Student: What surface of the target does the binder cover? The target is an outer membrane protein beta-barrel domain-containing protein from Altererythrobacter, and the binder is a 93-residue minibinder.

Target: MKNIAMVAATAVAFIAVPAKADETRLEARGGVVWFDGGEEAVAGVAAGHDFHLDESFFIGIEGSADKVLADGADVLFGATARAGFIVAEDLKLFVAAGYSFNNSDAVHAGGGLQYNVSDQVYLKTEYRIYFDGFANINSAVAGVGFRF

Starting binder: SPDAPFEAMLELHLAAFRQFPAERQEEVVAYMERLFDAVVELLREFAERMTGNPERQARMLADIDQMEELFGRVLERFEEAIEEKKAEEAAAQ

In silico complex, binder last:
Amino acid sequence: MKNIAMVAATAVAFIAVPAKADETRLEARGGVVWFDGGEEAVAGVAAGHDFHLDESFFIGIEGSADKVLADGADVLFGATARAGFIVAEDLKLFVAAGYSFNNSDAVHAGGGLQYNVSDQVYLKTEYRIYFDGFANINSAVAGVGFRF
Amino acid sequence: SPDAPFEAMLELHLAAFRQFPAERQEEVVAYMERLFDAVVELLREFAERMTGNPERQARMLADIDQMEELFGRVLERFEEAIEEKKAEEAAAQ
């Protein structure tokens, strides 16, 4: 119980830090997932929020729904934290970690980049590993999104 | 190979990371490590509450360990870049 309160307080402290250009985003994405012996297409949507802690660093959260485009595949929901840095006025690089769920639970981790085409539109690429015991699943997606 | 996209993404991050002064590099890595540790703690607390499904619980805890190992390897690469930057900055003085 005390550990949960301490972790929650740490997360609140990160979120409560004044942000210099917070960003809400809505994203659509697609790409490929692969594993030993196969690959499949994937498509998904996401919504998230970045808290810019200073001119160089940000943290963020994301909720997502991704579907492998194969018969019988369920939608995979995700909750993801990301952290990264701003390398140019319009370019963010990030790492991510989180949890995916709905019938096939998985811890996941990854990294990517976000290129802000304009004040309203961005492009993203992301590589992600879903840890599934000994049979990890990899993904590579490209996305387009709106930023507010 | 299956690891090629991971290595390509990591090298892209490192190339960009090397543009920062060493002092900034240390700050960024410290924030990333603190956030990652918080995420891991939350995931462990969630996994430990899966007492009704011990097999799923054990699998999730093992997967968290695997994720920590991966992050450790990524941190090593970032820390090597910091030491290289420090040496460059010292030589330029």

Tutor: Its three helices lie across a largely hydrophobic face of beta strands, including the target's Phe57, Phe85, Leu93 and Val107. All structures and outcomes here are computed, not measured.

Student: What happens in the first trial, with binder leucine 35 to isoleucine and alanine 38 to glutamate?

Tutor: The modelled interface deteriorates sharply, and no reliable pose emerges. In helix 2, Leu35 originally rests on target Ile59 and Ala83, while Ala38 grazes target Val7 and Thr10. Altered branching or a charge in greasy surroundings could be responsible.

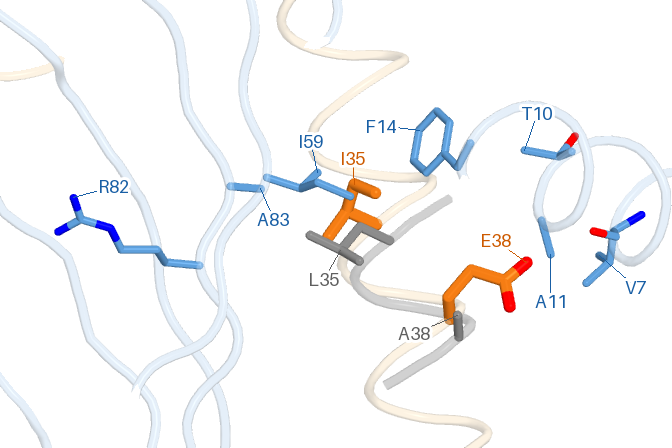
Leucine 35 to isoleucine and alanine 38 to glutamate near target Val7, Thr10, Ile59 and Ala83, with old side chains gray, new ones orange and target residues blue. In every panel, a dashed line is a polar contact in that particular model; the description keeps to bonds found in a majority of the models.

Student: And leucine 12 to isoleucine with leucine 35 to methionine?

Tutor: Predicted affinity is much higher, making this the running best. In helix 1, Ile12 settles against target Leu113, which leucine only brushes. Met35 gives up target Ile59 but reaches Phe14, Ala81 and Arg82 alongside Ala83. Its flexible chain may fit better, though the mutations share the credit.

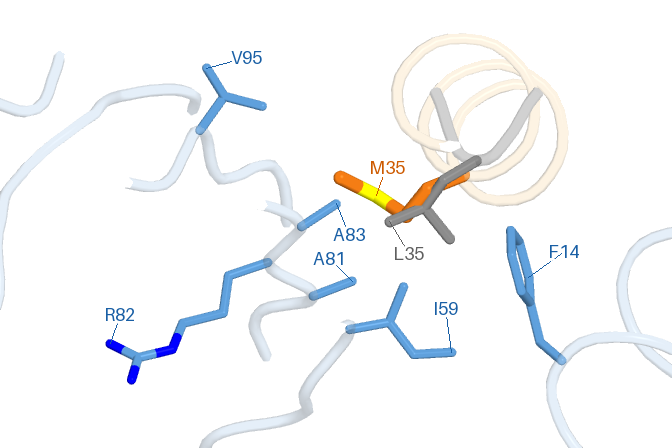
Leucine 35 to methionine among target Phe14, Ala81, Arg82 and Ala83.

Student: What about glutamate 41 to alanine?

Tutor: Predicted affinity is essentially unchanged, so the running best stays. This helix 2 position loses its contact with target Val7, which appears dispensable.

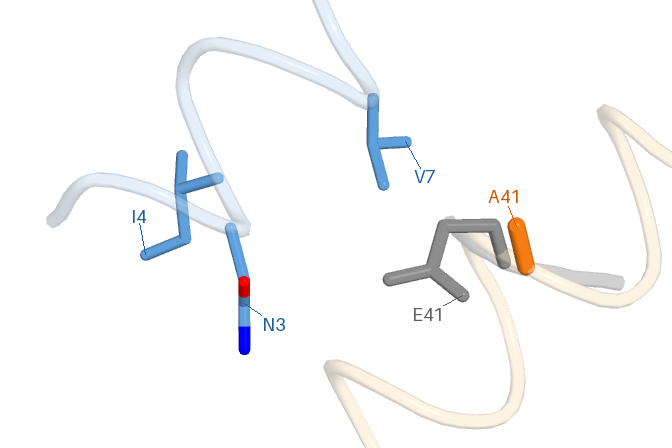
Glutamate 41 to alanine near target Asn3, Ile4 and Val7.

Student: Aspartate 37 to serine?

Tutor: It underperforms in silico and is dropped. Neither side chain touches the target steadily from this spot in helix 2. Packing shifts elsewhere, but local contacts offer no explanation.

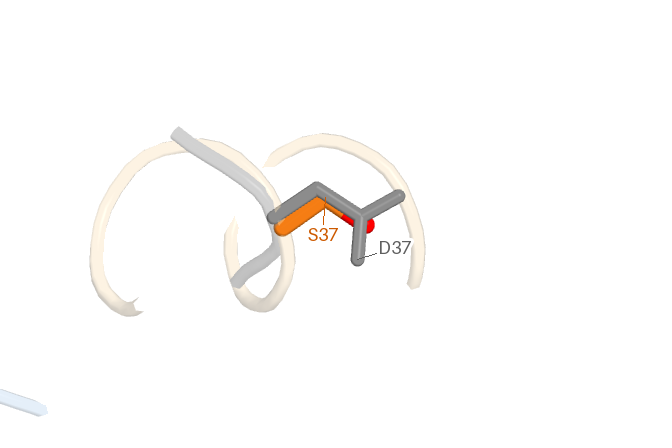
Aspartate 37 to serine, with no target residue close enough to draw.

Student: How does valine 28 to isoleucine fare with methionine 35 to leucine?

Tutor: The pair is inferior by the score. Ile28, in helix 2, keeps valine's contacts with target Phe57 and Phe85. Leu35 regains target Ile59 but loses Arg82. That hints that methionine fits better, although Ile28 could also contribute.

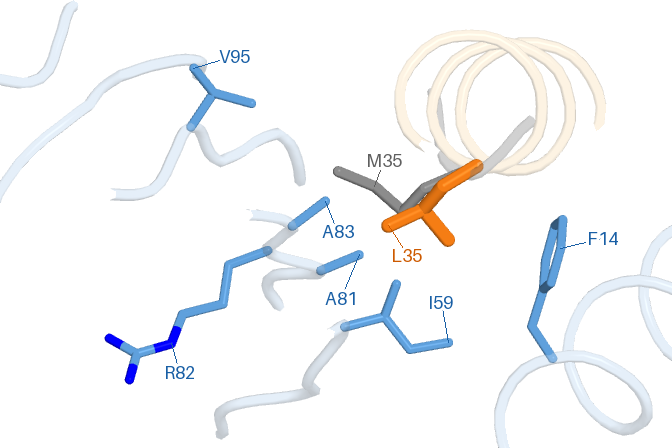
Methionine 35 to leucine near target Ile59, Ala81, Arg82 and Ala83.

Student: Histidine 13 to phenylalanine, with arginine 24 to asparagine?

Tutor: Predicted affinity is far lower. From helix 1, His13 hydrogen-bonds to the backbone of target Phe94 and Gly112; phenylalanine still packs there but cannot make those bonds. In helix 2, Asn24 forfeits arginine's salt bridge to target Asp54. Either loss could matter.

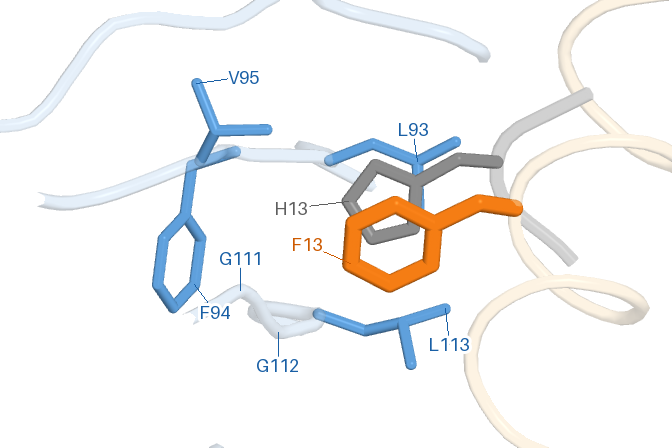
Histidine 13 to phenylalanine beside target Leu93, Phe94 and Gly112.

Student: What follows from methionine 67 to valine and leucine 70 to glutamine?

Tutor: The design underperforms badly in silico, with no dependable placement. In helix 3, Met67 covers target Val107, Ala109 and Phe131, while Leu70 skims Ala109, Ile129 and Phe131. Shortening one and making the other polar plausibly leaves this hydrophobic patch poorly covered.

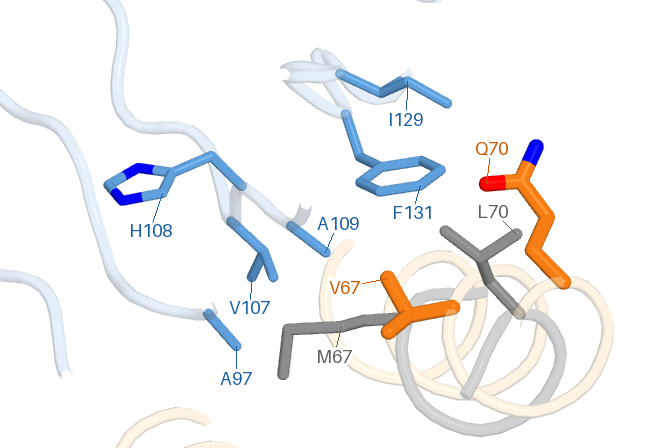
Methionine 67 to valine and leucine 70 to glutamine near target Val107, Ala109, Ile129 and Phe131.

Student: And histidine 13 to phenylalanine alone?

Tutor: The modelled interface deteriorates greatly, even with binder Arg24 intact. The ring touches target Leu93, Phe94, Val95 and Gly112, but the backbone hydrogen bonds vanish. Hydrophobic packing apparently cannot replace them.

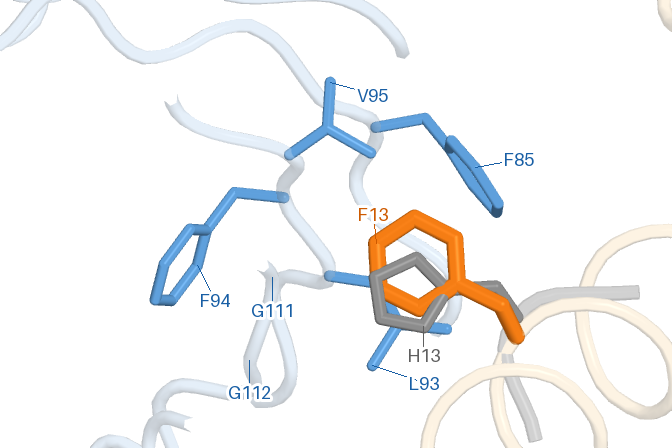
Histidine 13 to phenylalanine among target Leu93, Phe94, Val95 and Gly112.

Student: Alanine 16 to arginine, together with phenylalanine 36 to tyrosine?

Tutor: That is far inferior by the score, and the pose becomes uncertain. In the running best, Ala16 in helix 1 nestles against target Phe85 and Leu93, and Phe36 in helix 2 meets target Ala97. A bulky charge or an added hydroxyl may disrupt these nonpolar contacts.

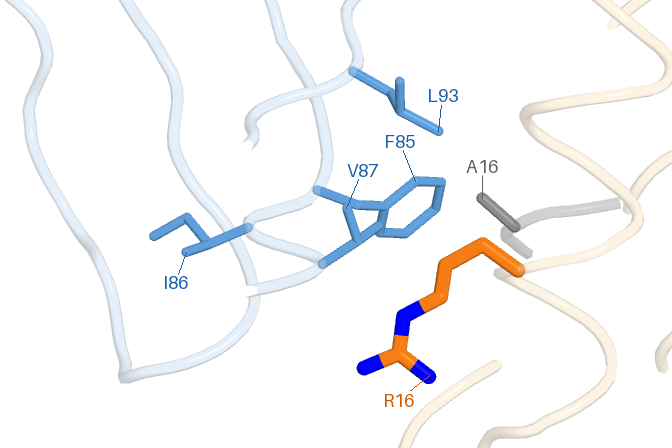
Alanine 16 to arginine near target Phe85, Val87 and Leu93.

Student: What about aspartate 63 to glutamine and glutamine 66 to histidine?

Tutor: Predicted affinity is lower. In helix 3, Gln63 trades aspartate's hydrogen bond to the backbone of target Gly133 for bonds to the backbone of Val107 and Phe131. His66 keeps glutamine's contact with target Phe131. The original bonding geometry may be preferable, but neither mutation is isolated.

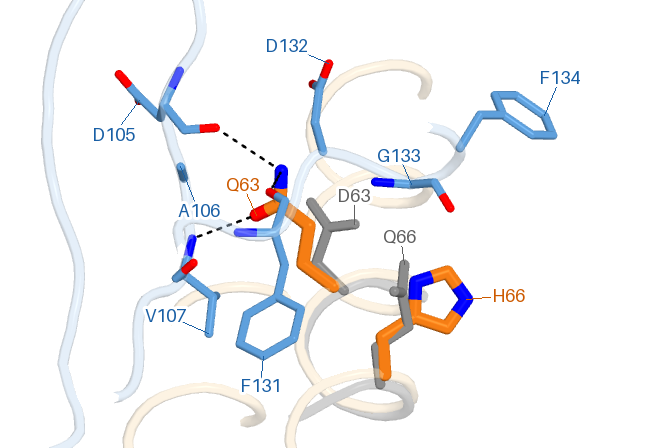
Aspartate 63 to glutamine and glutamine 66 to histidine near target Val107, Phe131 and Gly133.

Student: Alanine 16 to glycine, with glutamate 41 to alanine?

Tutor: The modelled interface deteriorates severely. Gly16 hardly reaches target Phe85 and Leu93, and Ala41 again loses target Val7. Since Ala41 alone is neutral, glycine is the likely cause: it removes a packing methyl group and tends to loosen helices.

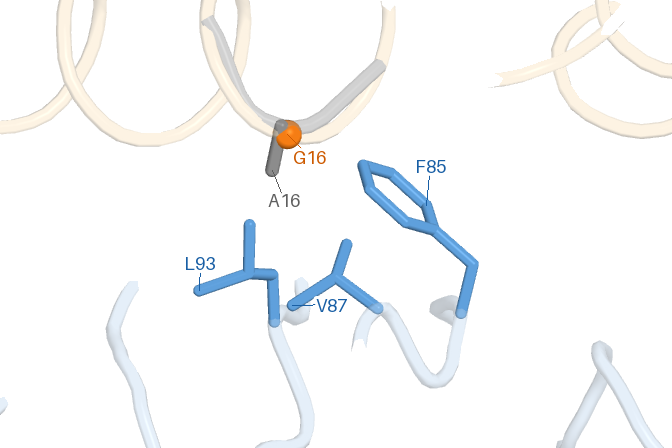
Alanine 16 to glycine beside target Phe85, Val87 and Leu93.

Student: How about alanine 38 to tryptophan?

Tutor: It underperforms by a wide margin in silico. Where alanine has only glancing contacts, tryptophan presses on target Thr10, Ala11 and Phe14. However, binder Ala16 loses target Phe85 and binder Phe36 loses target Ala97, suggesting that the large ring displaces other packing.

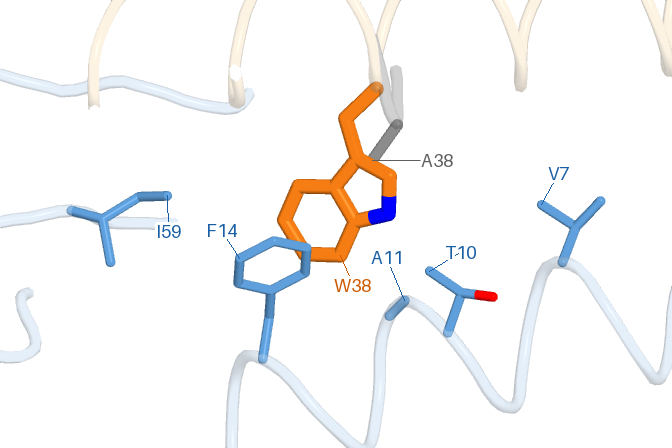
Alanine 38 to tryptophan near target Thr10, Ala11 and Phe14.

Student: Proline 5 to aspartate, plus histidine 13 to leucine?

Tutor: Predicted affinity is much lower, with no trustworthy pose. Pro5, in helix 1, normally lies against target Trp34 and Tyr127, where a charge may fit poorly. Leucine, like phenylalanine, cannot supply histidine's hydrogen bonds. Both mutations are suspects.

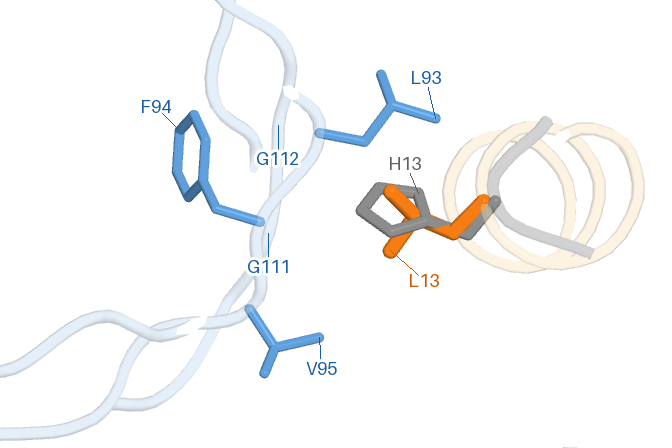
Histidine 13 to leucine near target Leu93, Phe94 and Gly112.

Student: Tyrosine 31 to isoleucine and leucine 70 to phenylalanine?

Tutor: The modelled interface improves, and this replaces the running best. Ile31, in helix 2, retains tyrosine's contacts with target Leu53 and Phe57. Phe70 sits firmly on target Ala109, Ile129 and Phe131, which leucine only skims. Fuller coverage there is a plausible reason, though Ile31 may help too.

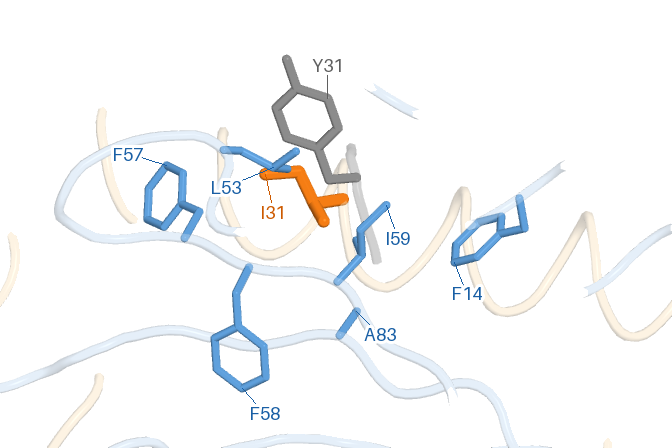
Tyrosine 31 to isoleucine beside target Leu53 and Phe57.

Student: What does valine 28 to phenylalanine do?

Tutor: It outperforms the running best in silico and is carried forward. The ring keeps target Phe57 and Phe85 and extends to Ala83 and Gly84. These tiny residues probably leave a hollow that phenylalanine can fill.

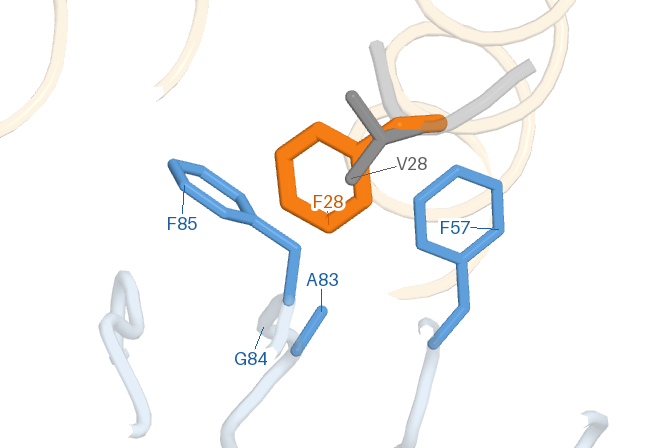
Valine 28 to phenylalanine among target Phe57, Ala83, Gly84 and Phe85.

Student: And phenylalanine 20 to asparagine with phenylalanine 28 to methionine?

Tutor: The result is greatly inferior by the score. Phe20, in the binder's loop after helix 1, covers target Ser56, Phe57, Phe85 and Val87; asparagine holds none of them. Met28 loses target Ala83 and Gly84, and binder Ala16 and Phe17 leave target Phe85. The hydrophobic cluster seems to loosen as a whole.

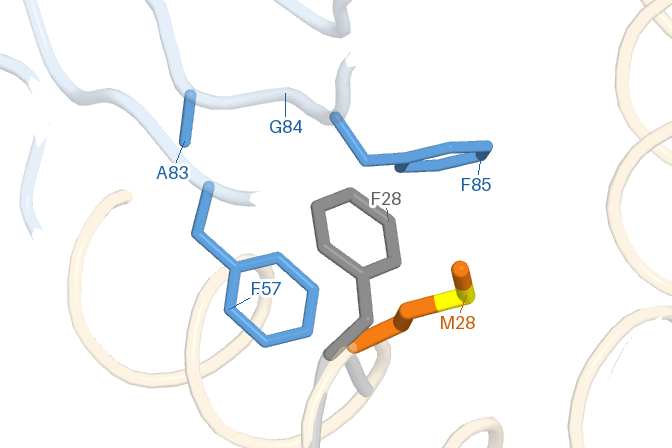
Phenylalanine 28 to methionine near target Phe57, Ala83, Gly84 and Phe85.

Student: Methionine 67 to phenylalanine?

Tutor: Predicted affinity is lower, so it is not kept. Phe67 adds target Ala97 to methionine's contacts, but binder Met9, Ile12 and Met35 lose target Thr125, Leu113 and Val95, respectively. The rigid ring may shift how the helices sit.

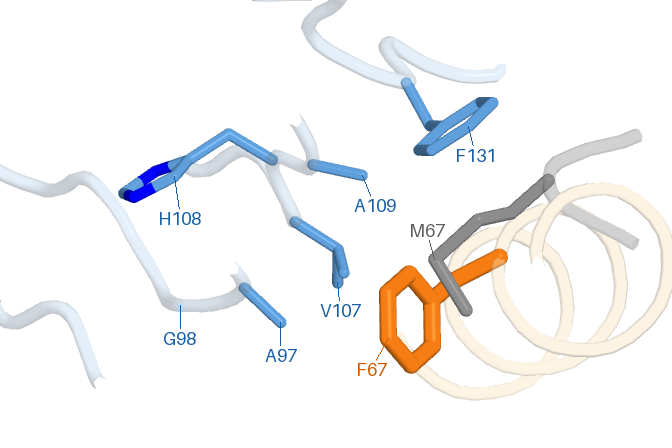
Methionine 67 to phenylalanine near target Ala97, Val107, Ala109 and Phe131.

Student: Which design is best overall?

Tutor: The one carrying Ile12, Phe28, Ile31, Met35 and Phe70. Its interface is confidently modelled, and its predicted affinity is far higher than the starting binder's.

Final binder: SPDAPFEAMLEIHLAAFRQFPAERQEEFVAIMERMFDAVVELLREFAERMTGNPERQARMLADIDQMEEFFGRVLERFEEAIEEKKAEEAAAQ

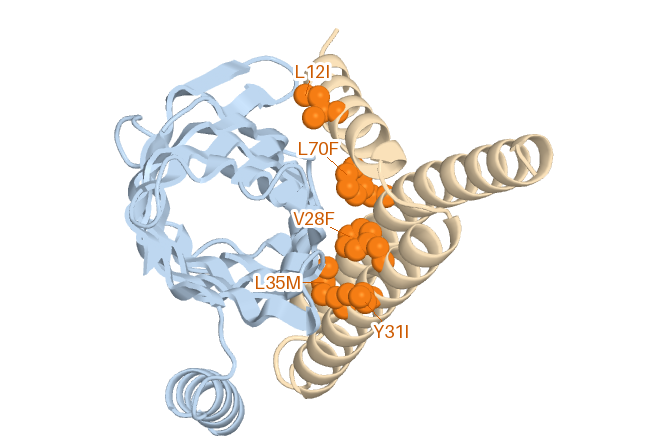
The whole final complex, with the target pale blue, the binder pale orange and side chains that differ from the start as orange spheres.

Student: So what does this target want from a binder?

Tutor: The predictions favor hydrophobic side chains sized to each patch. Binder Phe20 and Phe28 surround target Phe57 and Phe85, with small Ala16 alongside. Flexible methionines suit binder position 35, over target Ala81 to Ala83, and position 67, over target Val107 and Ala109. Binder Ile12, Ile31 and Phe70 extend the coverage, though each arrives in a paired mutation.

They also favor polar anchors: above all binder His13, bonded to the backbone of target Phe94 and Gly112, and less certainly binder Asp63 at target Gly133 and binder Arg24 at target Asp54.

On the binder, the predictions argue against a nonpolar residue at 13, glycine at 16, great bulk at 38 and a ring at 67, and probably against polar or charged replacements within the hydrophobic patches. An added contact seems worthwhile only when the rest of the interface stays well seated.